# Side-chain changes in a minibinder against a Planctomycetota histidine kinase

The binder covers a mostly helical surface on a histidine kinase from a Planctomycetota bacterium. A long C-terminal helix presents leucine, valine, tyrosine and isoleucine side chains among charged residues, and a neighbouring region adds several arginines. The binder has 63 residues and meets this surface with two helices and an acidic tail.

Target sequence, possibly a single domain of the protein: MIRVSHIIANRARPFILDATMSIAEASRFLRKHHVGGAPVTADGRLVGFCSERDIVYRLVGDGRDPDKTVVAEIMSTNVITASPGETALECEDKMREAHVRHLPILEDGEVVACISLRNVLKSELAEYKLEVDCLTDYIRGA

Starting binder sequence: DEARRRRRDERIFSIARIIRKFIKRLRRLAANGGSPDDIIEAIEMLRALYELFEEEFDADDDD

Backbone model:
């Protein structure tokens, strides 16, 4: 049973966007840090989530100026979140049902991390793989 | 293209569910004294499924 606290234990600070940041700045930020999206805060509180996909579809599709459009104008505001005490399986269920690939992690109202579907699934299955490898070694050479 | 992404996501979730079912089967075989050949066969199937799982993620955005 893998918990979110285990998944994020060795992570640096999460990559977070400010709601007033321009889309041009946000796009460079996401590319620089190699992330497909980031939580958005205002006054230290989570207010949304902005992904590269949101930028492409809402900026390009609506013909908006990336220097004059801010993150708050295109971000998703119905953000599904999790806490450090939740399990990887619970987070996977949330992402599957909500059709999202990222979950901001909240602790006492603050964003302390952001985990991806890849992080969650790989962490959960990696523990099973370790168990499998131990059984293989036991059967073949114990 | 949204539909294509959703179908890939559903494949990823399906592969993960199948892996979990094989893990449960493997645990039952080990607990009930299943033959070493049956256990090894399940392990090899799991390895193949893990490779398929990784290929689906490599063909999609990482984070």
């Amino acid at each position: 049973m893998i918990r979110v606290s285990h998944i994020i234990a060795n992570r640096a600070r999460p990559f977070i966007l400010d709601a007033t940041m321009s889309i041009a700045e946000a796009s460079r930020f996401l590319r620089k840090h190699h992330v497909g999206g980031a939580p958005v805060t205002a006054d230290g509180r989570l207010v949304g989530f902005c992904s590269e996909r949101d930028i492409v579809y809402r900026l390009v599709g609506d013909g908006r100026d990336p220097d004059k459009t801010v993150v708050a104008e295109i971000m998703s505001t119905n953000v599904i979140t999790a806490s450090p005490g939740e399990t990887a399986l619970e987070c996977e269920d949330k992402m599957r049902e909500a059709h999202v690939r990222h979950l901001p992690i909240l602790e006492d109202g603050e964003v302390v991390a952001c985990i991806s579907l890849r992080n969650v699934l790989k962490s959960e299955l990696a523990e099973y793989k370790l168990e499998v490898d131990c059984l293989t070694d036991y059967i073949r050479g114990a | 293209d949204e539909a294509r992404r959703r179908r890939r996501d559903e494949r990823i979730f399906s592969i993960a569910r199948i892996i979990r079912k094989f893990i449960k089967r493997l645990r039952r075989l080990a607990a009930n004294g299943g033959s070493p050949d049956d256990i090894i066969e399940a392990i090899e199937m799991l390895r193949a499924l893990y490779e398929l799982f990784e290929e689906e993620f490599d063909a999609d955005d990482d984070d």

Structures and outcomes alike are computed, so a prediction rather than an assay settles each comparison. Every candidate is built from the incumbent, the best design so far, and compared with it. All mutations are in the binder.

## 1. Tyr50→Phe

The Tyr50→Phe variant shows greatly improved predicted binding. In the binder's second helix, Tyr50 lies against target Leu125 and Lys129 and hydrogen-bonds to the Leu125 backbone. Phenylalanine gives up that bond but also reaches target Tyr128 and Val132, while binder Leu46 and Arg47 gain contact with Val132. Removing the hydroxyl apparently lets the ring settle into a largely nonpolar patch. This candidate becomes the incumbent.

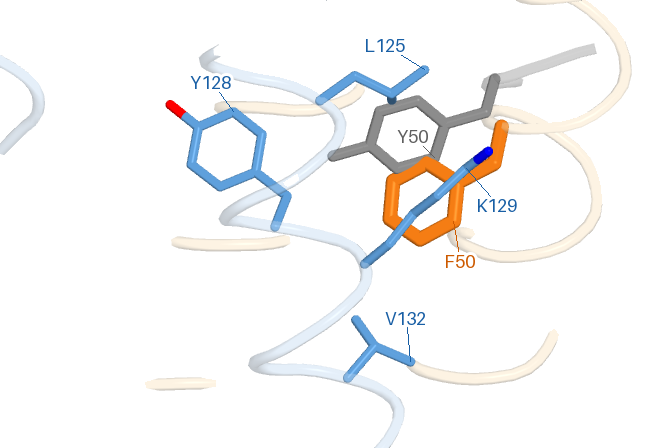
Tyr50→Phe beside target Leu125, Tyr128, Lys129 and Val132, with the old side chain gray, the new one orange and target residues blue. In every panel, a dashed line is a polar contact in that particular model; a bond that most other predictions lack is treated as absent in the text.

## 2. Ala16→Glu and Arg47→Gln

This variant is predicted to bind less tightly than the incumbent. Glu16, in the first helix, touches target Leu121 but brings negative charge close to target Glu92 and Glu124. In the second helix, Gln47 loses the arginine's salt bridge to target Asp133 and hydrogen bond to Thr136. Either change could account for the decline, and neither is kept.

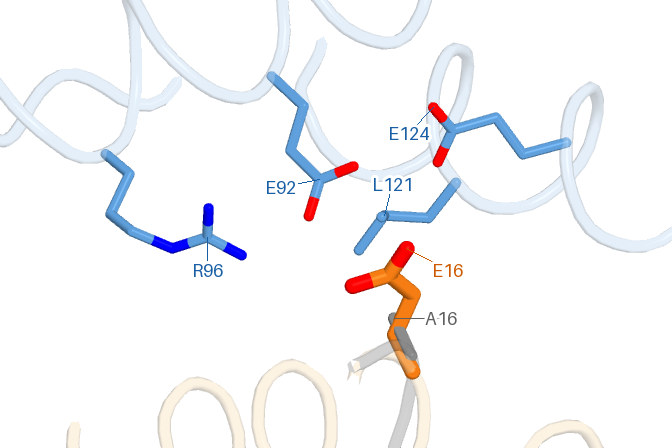
Ala16→Glu with target Glu92, Arg96, Leu121 and Glu124.

## 3. Ile43→Phe

The Ile43→Phe variant is expected to bind far worse. Ile43, in the second helix, rests against target Val132 and Leu135. With phenylalanine the pose shifts, and the new ring meets target Leu125, Tyr128, Lys129 and Val132, the patch Phe50 occupies in the incumbent. Binder Arg5 and Phe13 lose contact with target Arg101 and Glu92, respectively. The ring is probably too bulky for the original arrangement, and Ile43 stays.

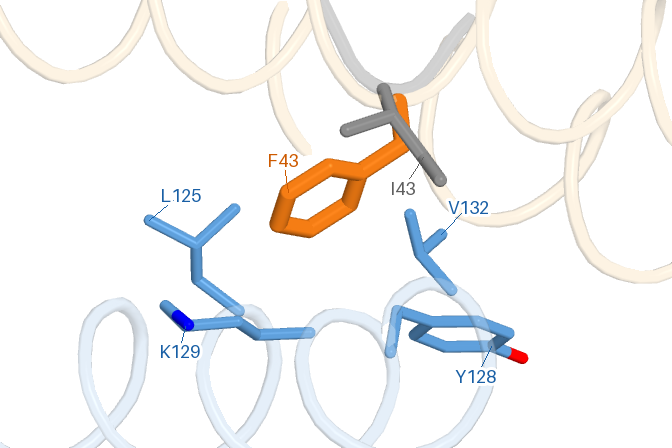
Ile43→Phe with target Leu125, Tyr128, Lys129 and Val132, the old binder superposed on the new pose.

## 4. Ile39→Lys and Phe57→Tyr

This pair leaves predicted binding essentially unchanged. Lys39, early in the second helix, retains target Ile139 but loses Leu135. At that helix's other end, Tyr57 retains target Arg118 but loses Leu121 and Lys122. A new hydrogen bond from binder Arg20 to target Tyr128 may offset the reduced packing. The incumbent stands.

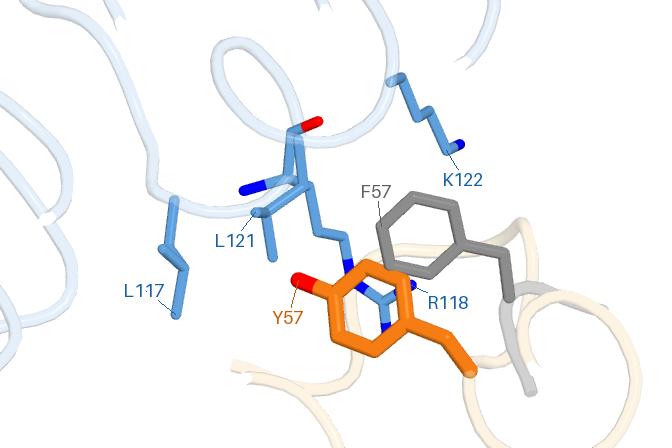
Phe57→Tyr with target Leu117, Arg118, Leu121 and Lys122.

## 5. Phe13→Arg and Phe53→Leu

The modelled variant binds about as tightly as the incumbent. Arg13, in the first helix, keeps the phenylalanine's contacts with target Arg96 and Leu117, presumably through its long aliphatic stem, but loses Glu92. Leu53, in the second helix, keeps target Leu125 and releases Leu121, which binder Ile12 and Ala16 now meet, perhaps compensating. The pair is not adopted.

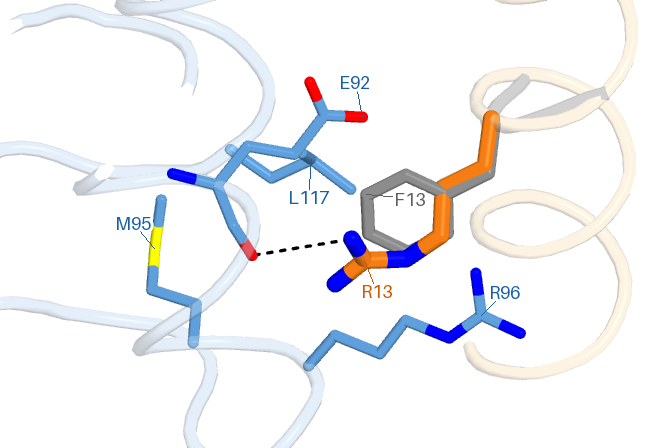
Phe13→Arg with target Glu92, Met95, Arg96 and Leu117.

## 6. Ile23→Leu

The Ile23→Leu variant is expected to bind better. This first-helix residue keeps its contact with target Tyr128 and now reaches Glu131. Binder Arg20 gains a hydrogen bond to Tyr128, while binder Ile43 and Arg47 lose some packing. Those secondary changes also appear in candidate 4 without benefit, so leucine's shape or greater helix propensity is the likelier cause. Leu23 joins the incumbent.

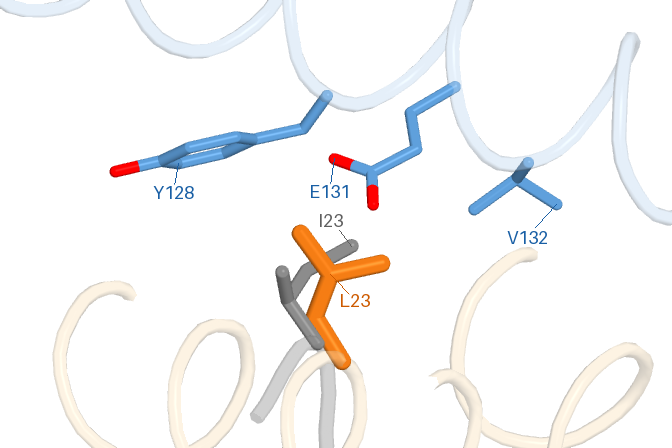
Ile23→Leu with target Tyr128, Glu131 and Val132.

## 7. Leu23→Pro

The Leu23→Pro variant shows sharply reduced predicted binding. No reliable placement on the target emerges, so new contacts cannot be assigned. Proline lacks a backbone amide hydrogen and probably disrupts the first helix where it meets target Tyr128 and Glu131. Leu23 is retained.

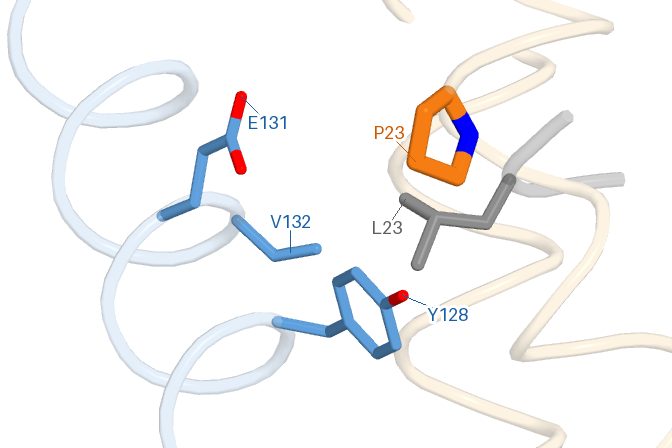
Leu23→Pro with target Tyr128, Glu131 and Val132.

## 8. Phe13→Asp and Phe53→Leu

Computed binding is weaker than the incumbent's. Asp13 forms a salt bridge with target Arg96 but gives up the ring's packing against Glu92, Arg96 and Leu117. Leu53 makes no consistent contact, and binder Glu2 loses its salt bridge to target Arg53. Comparison with candidate 5 suggests that a short acid suits position 13 poorly, although the two backgrounds differ at position 23. Both mutations are dropped.

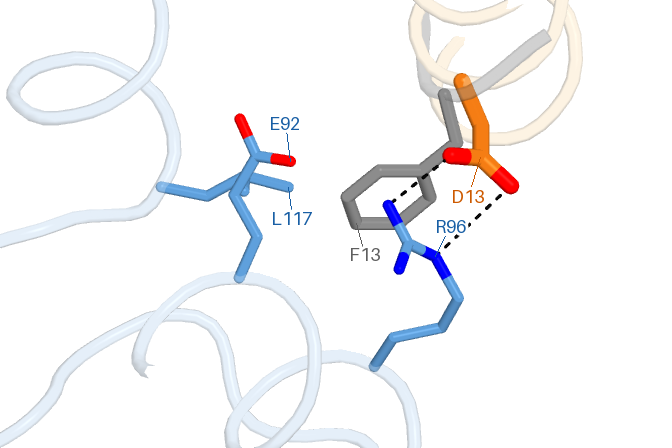
Phe13→Asp with target Glu92, Arg96 and Leu117.

## 9. Leu23→Met

The Leu23→Met variant is expected to bind worse. Methionine keeps target Tyr128 and Glu131 and extends to Val132, but binder Arg20 loses its contact with target Leu89 and its hydrogen bond to Tyr128. The longer, more flexible chain may unsettle its neighbours, so extra reach brings no advantage. Leu23 stays.

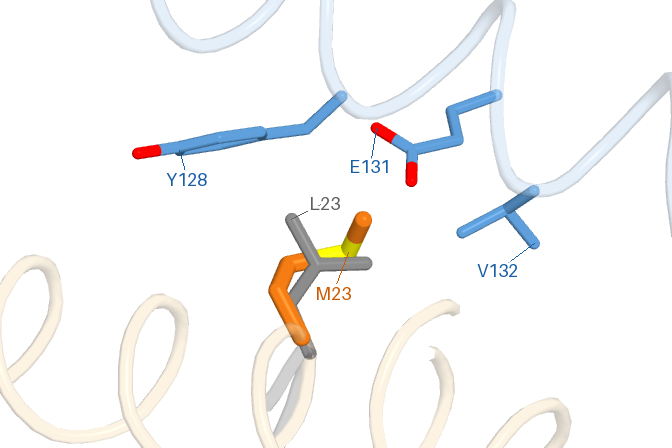
Leu23→Met with target Tyr128, Glu131 and Val132.

## 10. Arg17→Lys

The Arg17→Lys variant shows unchanged predicted binding. Arg17, in the first helix, sits near the like-charged target Arg96, whereas lysine has no persistent target contact. Any repulsion relieved seems minor, and the incumbent is kept.

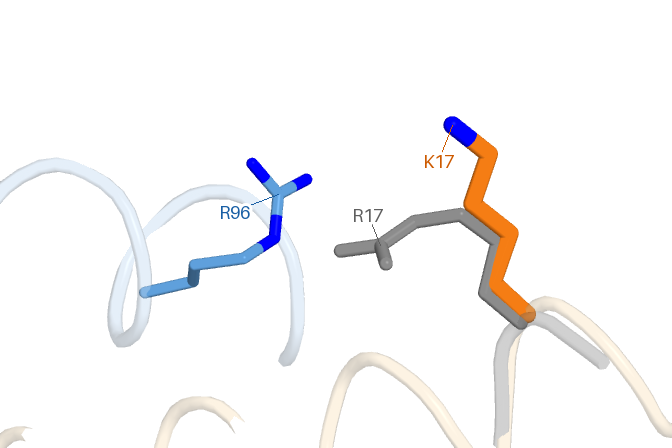
Arg17→Lys with target Arg96.

## 11. Ile39→Leu

This variant is predicted to bind about as tightly as the incumbent. Both side chains touch target Ile139 at the edge of the interface, where the position of the branch appears to matter little. Ile39 remains.

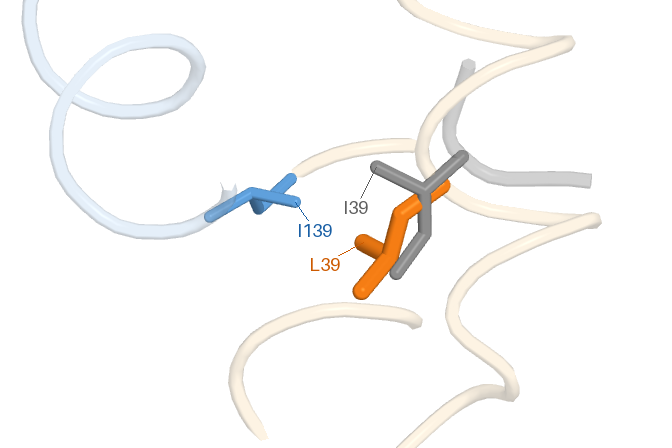
Ile39→Leu with target Ile139.

## 12. Phe53→Leu and Asp61→Pro

The double variant is expected to bind better. Leu53 gives up the ring's contacts with target Leu121 and Leu125. In the tail, Asp61 only grazes target Arg118, and Pro61 has no lasting contact. Binder Ile43 and Arg47 regain target Val132, while Arg20 loses its hydrogen bond to Tyr128. These contacts do not clearly explain the gain. Proline might stiffen the tail, but neither mutation is tested alone, and both enter the incumbent.

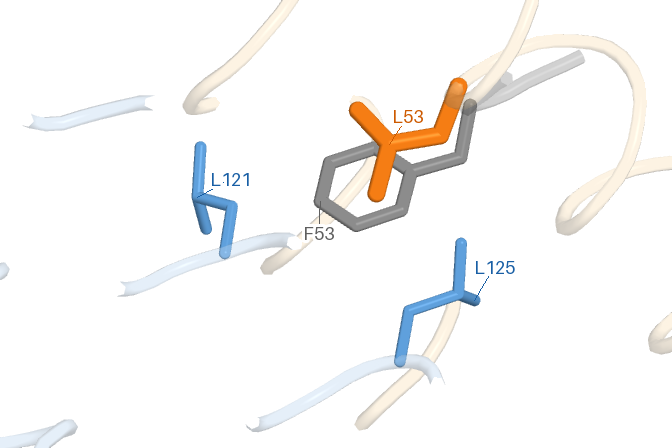
Phe53→Leu with target Leu121 and Leu125.

## 13. Phe13→Met

The Phe13→Met variant shows reduced predicted binding. Methionine holds target Arg96 and Leu117 but loses Glu92, and binder Ile43 and Arg47 slip from target Val132. A broad ring may fill this site better. Losing Glu92 is unlikely to be the whole explanation, since the same loss is tolerated with arginine alongside Phe53→Leu in candidate 5. Phe13 is retained.

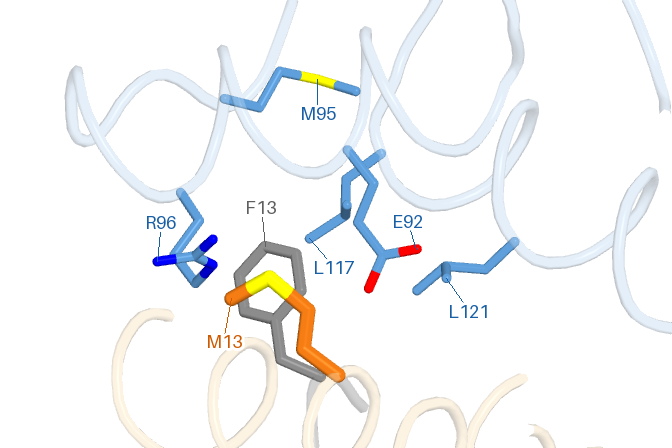
Phe13→Met with target Glu92, Met95, Arg96, Leu117 and Leu121.

## 14. Phe50→Tyr

The Phe50→Tyr variant is predicted to bind far less tightly than the incumbent. The restored tyrosine keeps target Leu125 but loses Tyr128, Lys129 and Val132, and binder Ile19 and Arg20 also lose their packing against Tyr128. This mirrors candidate 1 and supports the inference that the hydroxyl prevents close seating of the ring. Phe50 stays.

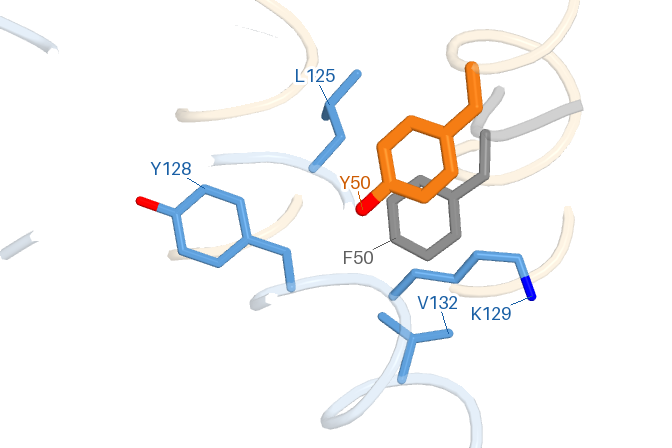
Phe50→Tyr with target Leu125, Tyr128, Lys129 and Val132.

## 15. Ile39→Arg and Ile40→Phe

This variant is expected to bind about equally well. Arg39 still touches target Ile139, and neither residue at the adjacent position 40 engages the target consistently. Binder Ile43 and Arg47 lose target Val132 without evident cost. This end of the second helix seems permissive, and the incumbent stands.

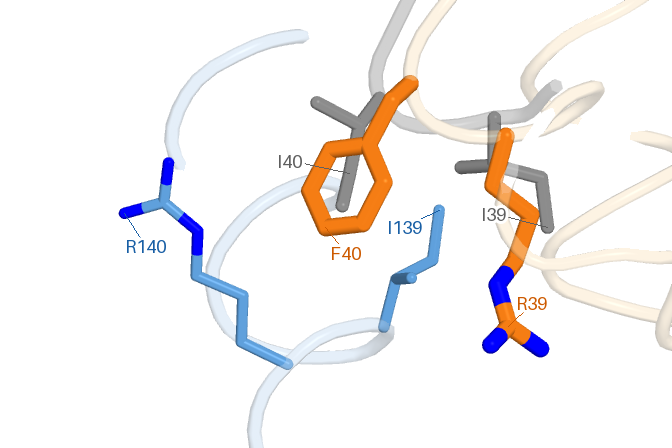
Ile39→Arg and Ile40→Phe with target Ile139 and Arg140.

## 16. Ile40→Phe

Alone, Ile40→Phe leaves predicted binding about the same. The ring now reaches target Ile139, which Ile40 does not reliably do, but this peripheral contact apparently adds little. The mutation is not carried forward.

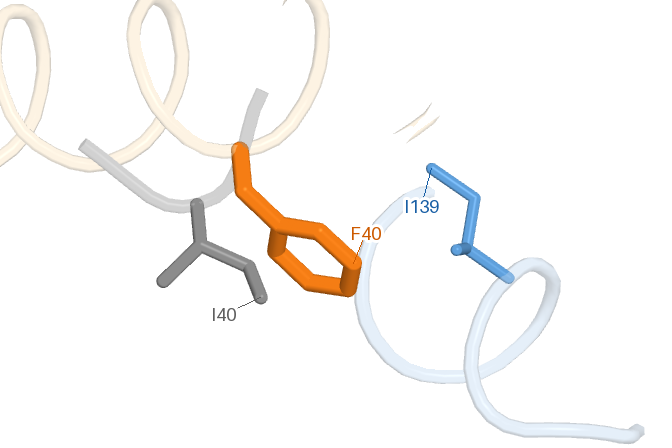
Ile40→Phe with target Ile139.

## 17. Ala30→Val

The modelled Ala30→Val variant binds about as tightly as the incumbent. Late in the first helix, alanine only brushes target Leu135, whereas valine contacts Leu135, Tyr138 and Ile139. Binder Ile43 and Arg47 again lose target Val132. Added nonpolar contact at this edge yields no net benefit, so Ala30 remains.

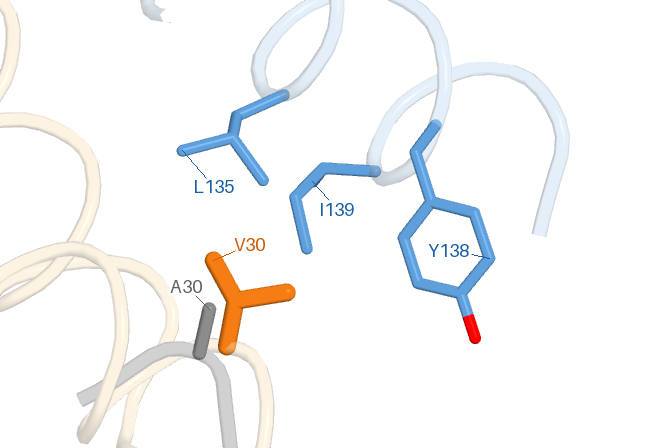
Ala30→Val with target Leu135, Tyr138 and Ile139.

## 18. Ile12→Lys

The Ile12→Lys variant is expected to bind better. This first-helix lysine preserves the contact with target Leu121, although its charge lies near target Arg101. Binder Asp9 gains packing against target Arg101 and Leu117, and binder Leu53 meets target Leu125. Better seating of these residues may outweigh the repulsion, but the contacts leave the cause uncertain. The mutation is adopted.

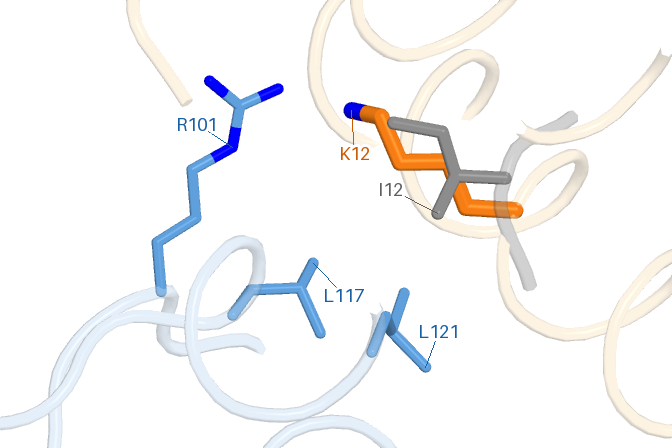
Ile12→Lys with target Arg101, Leu117 and Leu121.

## Final design and target preferences

Candidate 18 is the best design overall, carrying Ile12→Lys, Ile23→Leu, Tyr50→Phe, Phe53→Leu and Asp61→Pro. Its interface is modelled with confidence, and its predicted binding is far better than that of the starting design.

Final binder sequence: DEARRRRRDERKFSIARIIRKFLKRLRRLAANGGSPDDIIEAIEMLRALFELLEEEFDADPDD

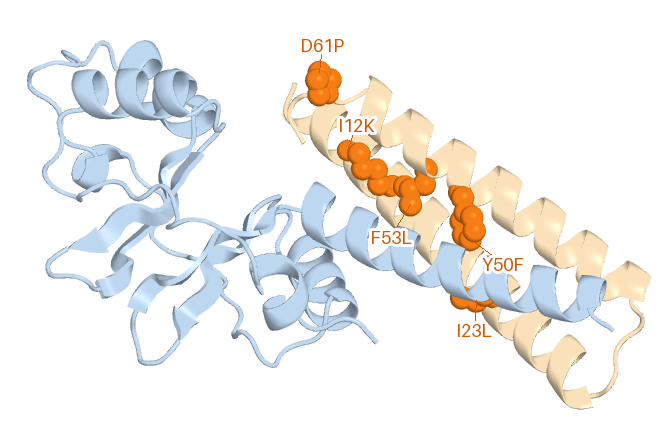
The final complex, with the target pale blue, the binder pale orange and side chains that differ from the start shown as orange spheres.

The predictions favor a nonpolar core along the target's C-terminal helix. Its clearest requirement is phenylalanine at binder position 50, against target Leu125, Tyr128, Lys129 and Val132. Leucine suits position 23 beside target Tyr128, and the compact Ile43 suits target Val132 and Leu135. Binder Phe13 and Phe57 extend the interface toward target Leu117 and Leu121. Lysine is preferred to isoleucine at position 12, while Leu53 and Pro61 are supported only as a pair.

Salt bridges surround this core in the final model, though their individual contributions are untested. Binder Glu2 pairs with target Arg53, Asp9 and Asp60 with Arg101, and Glu54 with Lys122 and Lys129. Binder Arg20 pairs with target Glu92 and Glu124, Arg27 with Glu131, and Arg47 with Asp133.

The predictions disfavor tyrosine at binder position 50, phenylalanine at 43, proline or methionine at 23, methionine and probably aspartate at 13, and Glu16 combined with Gln47. The substitutions tried at positions 17, 30, 39 and 40 make little computed difference.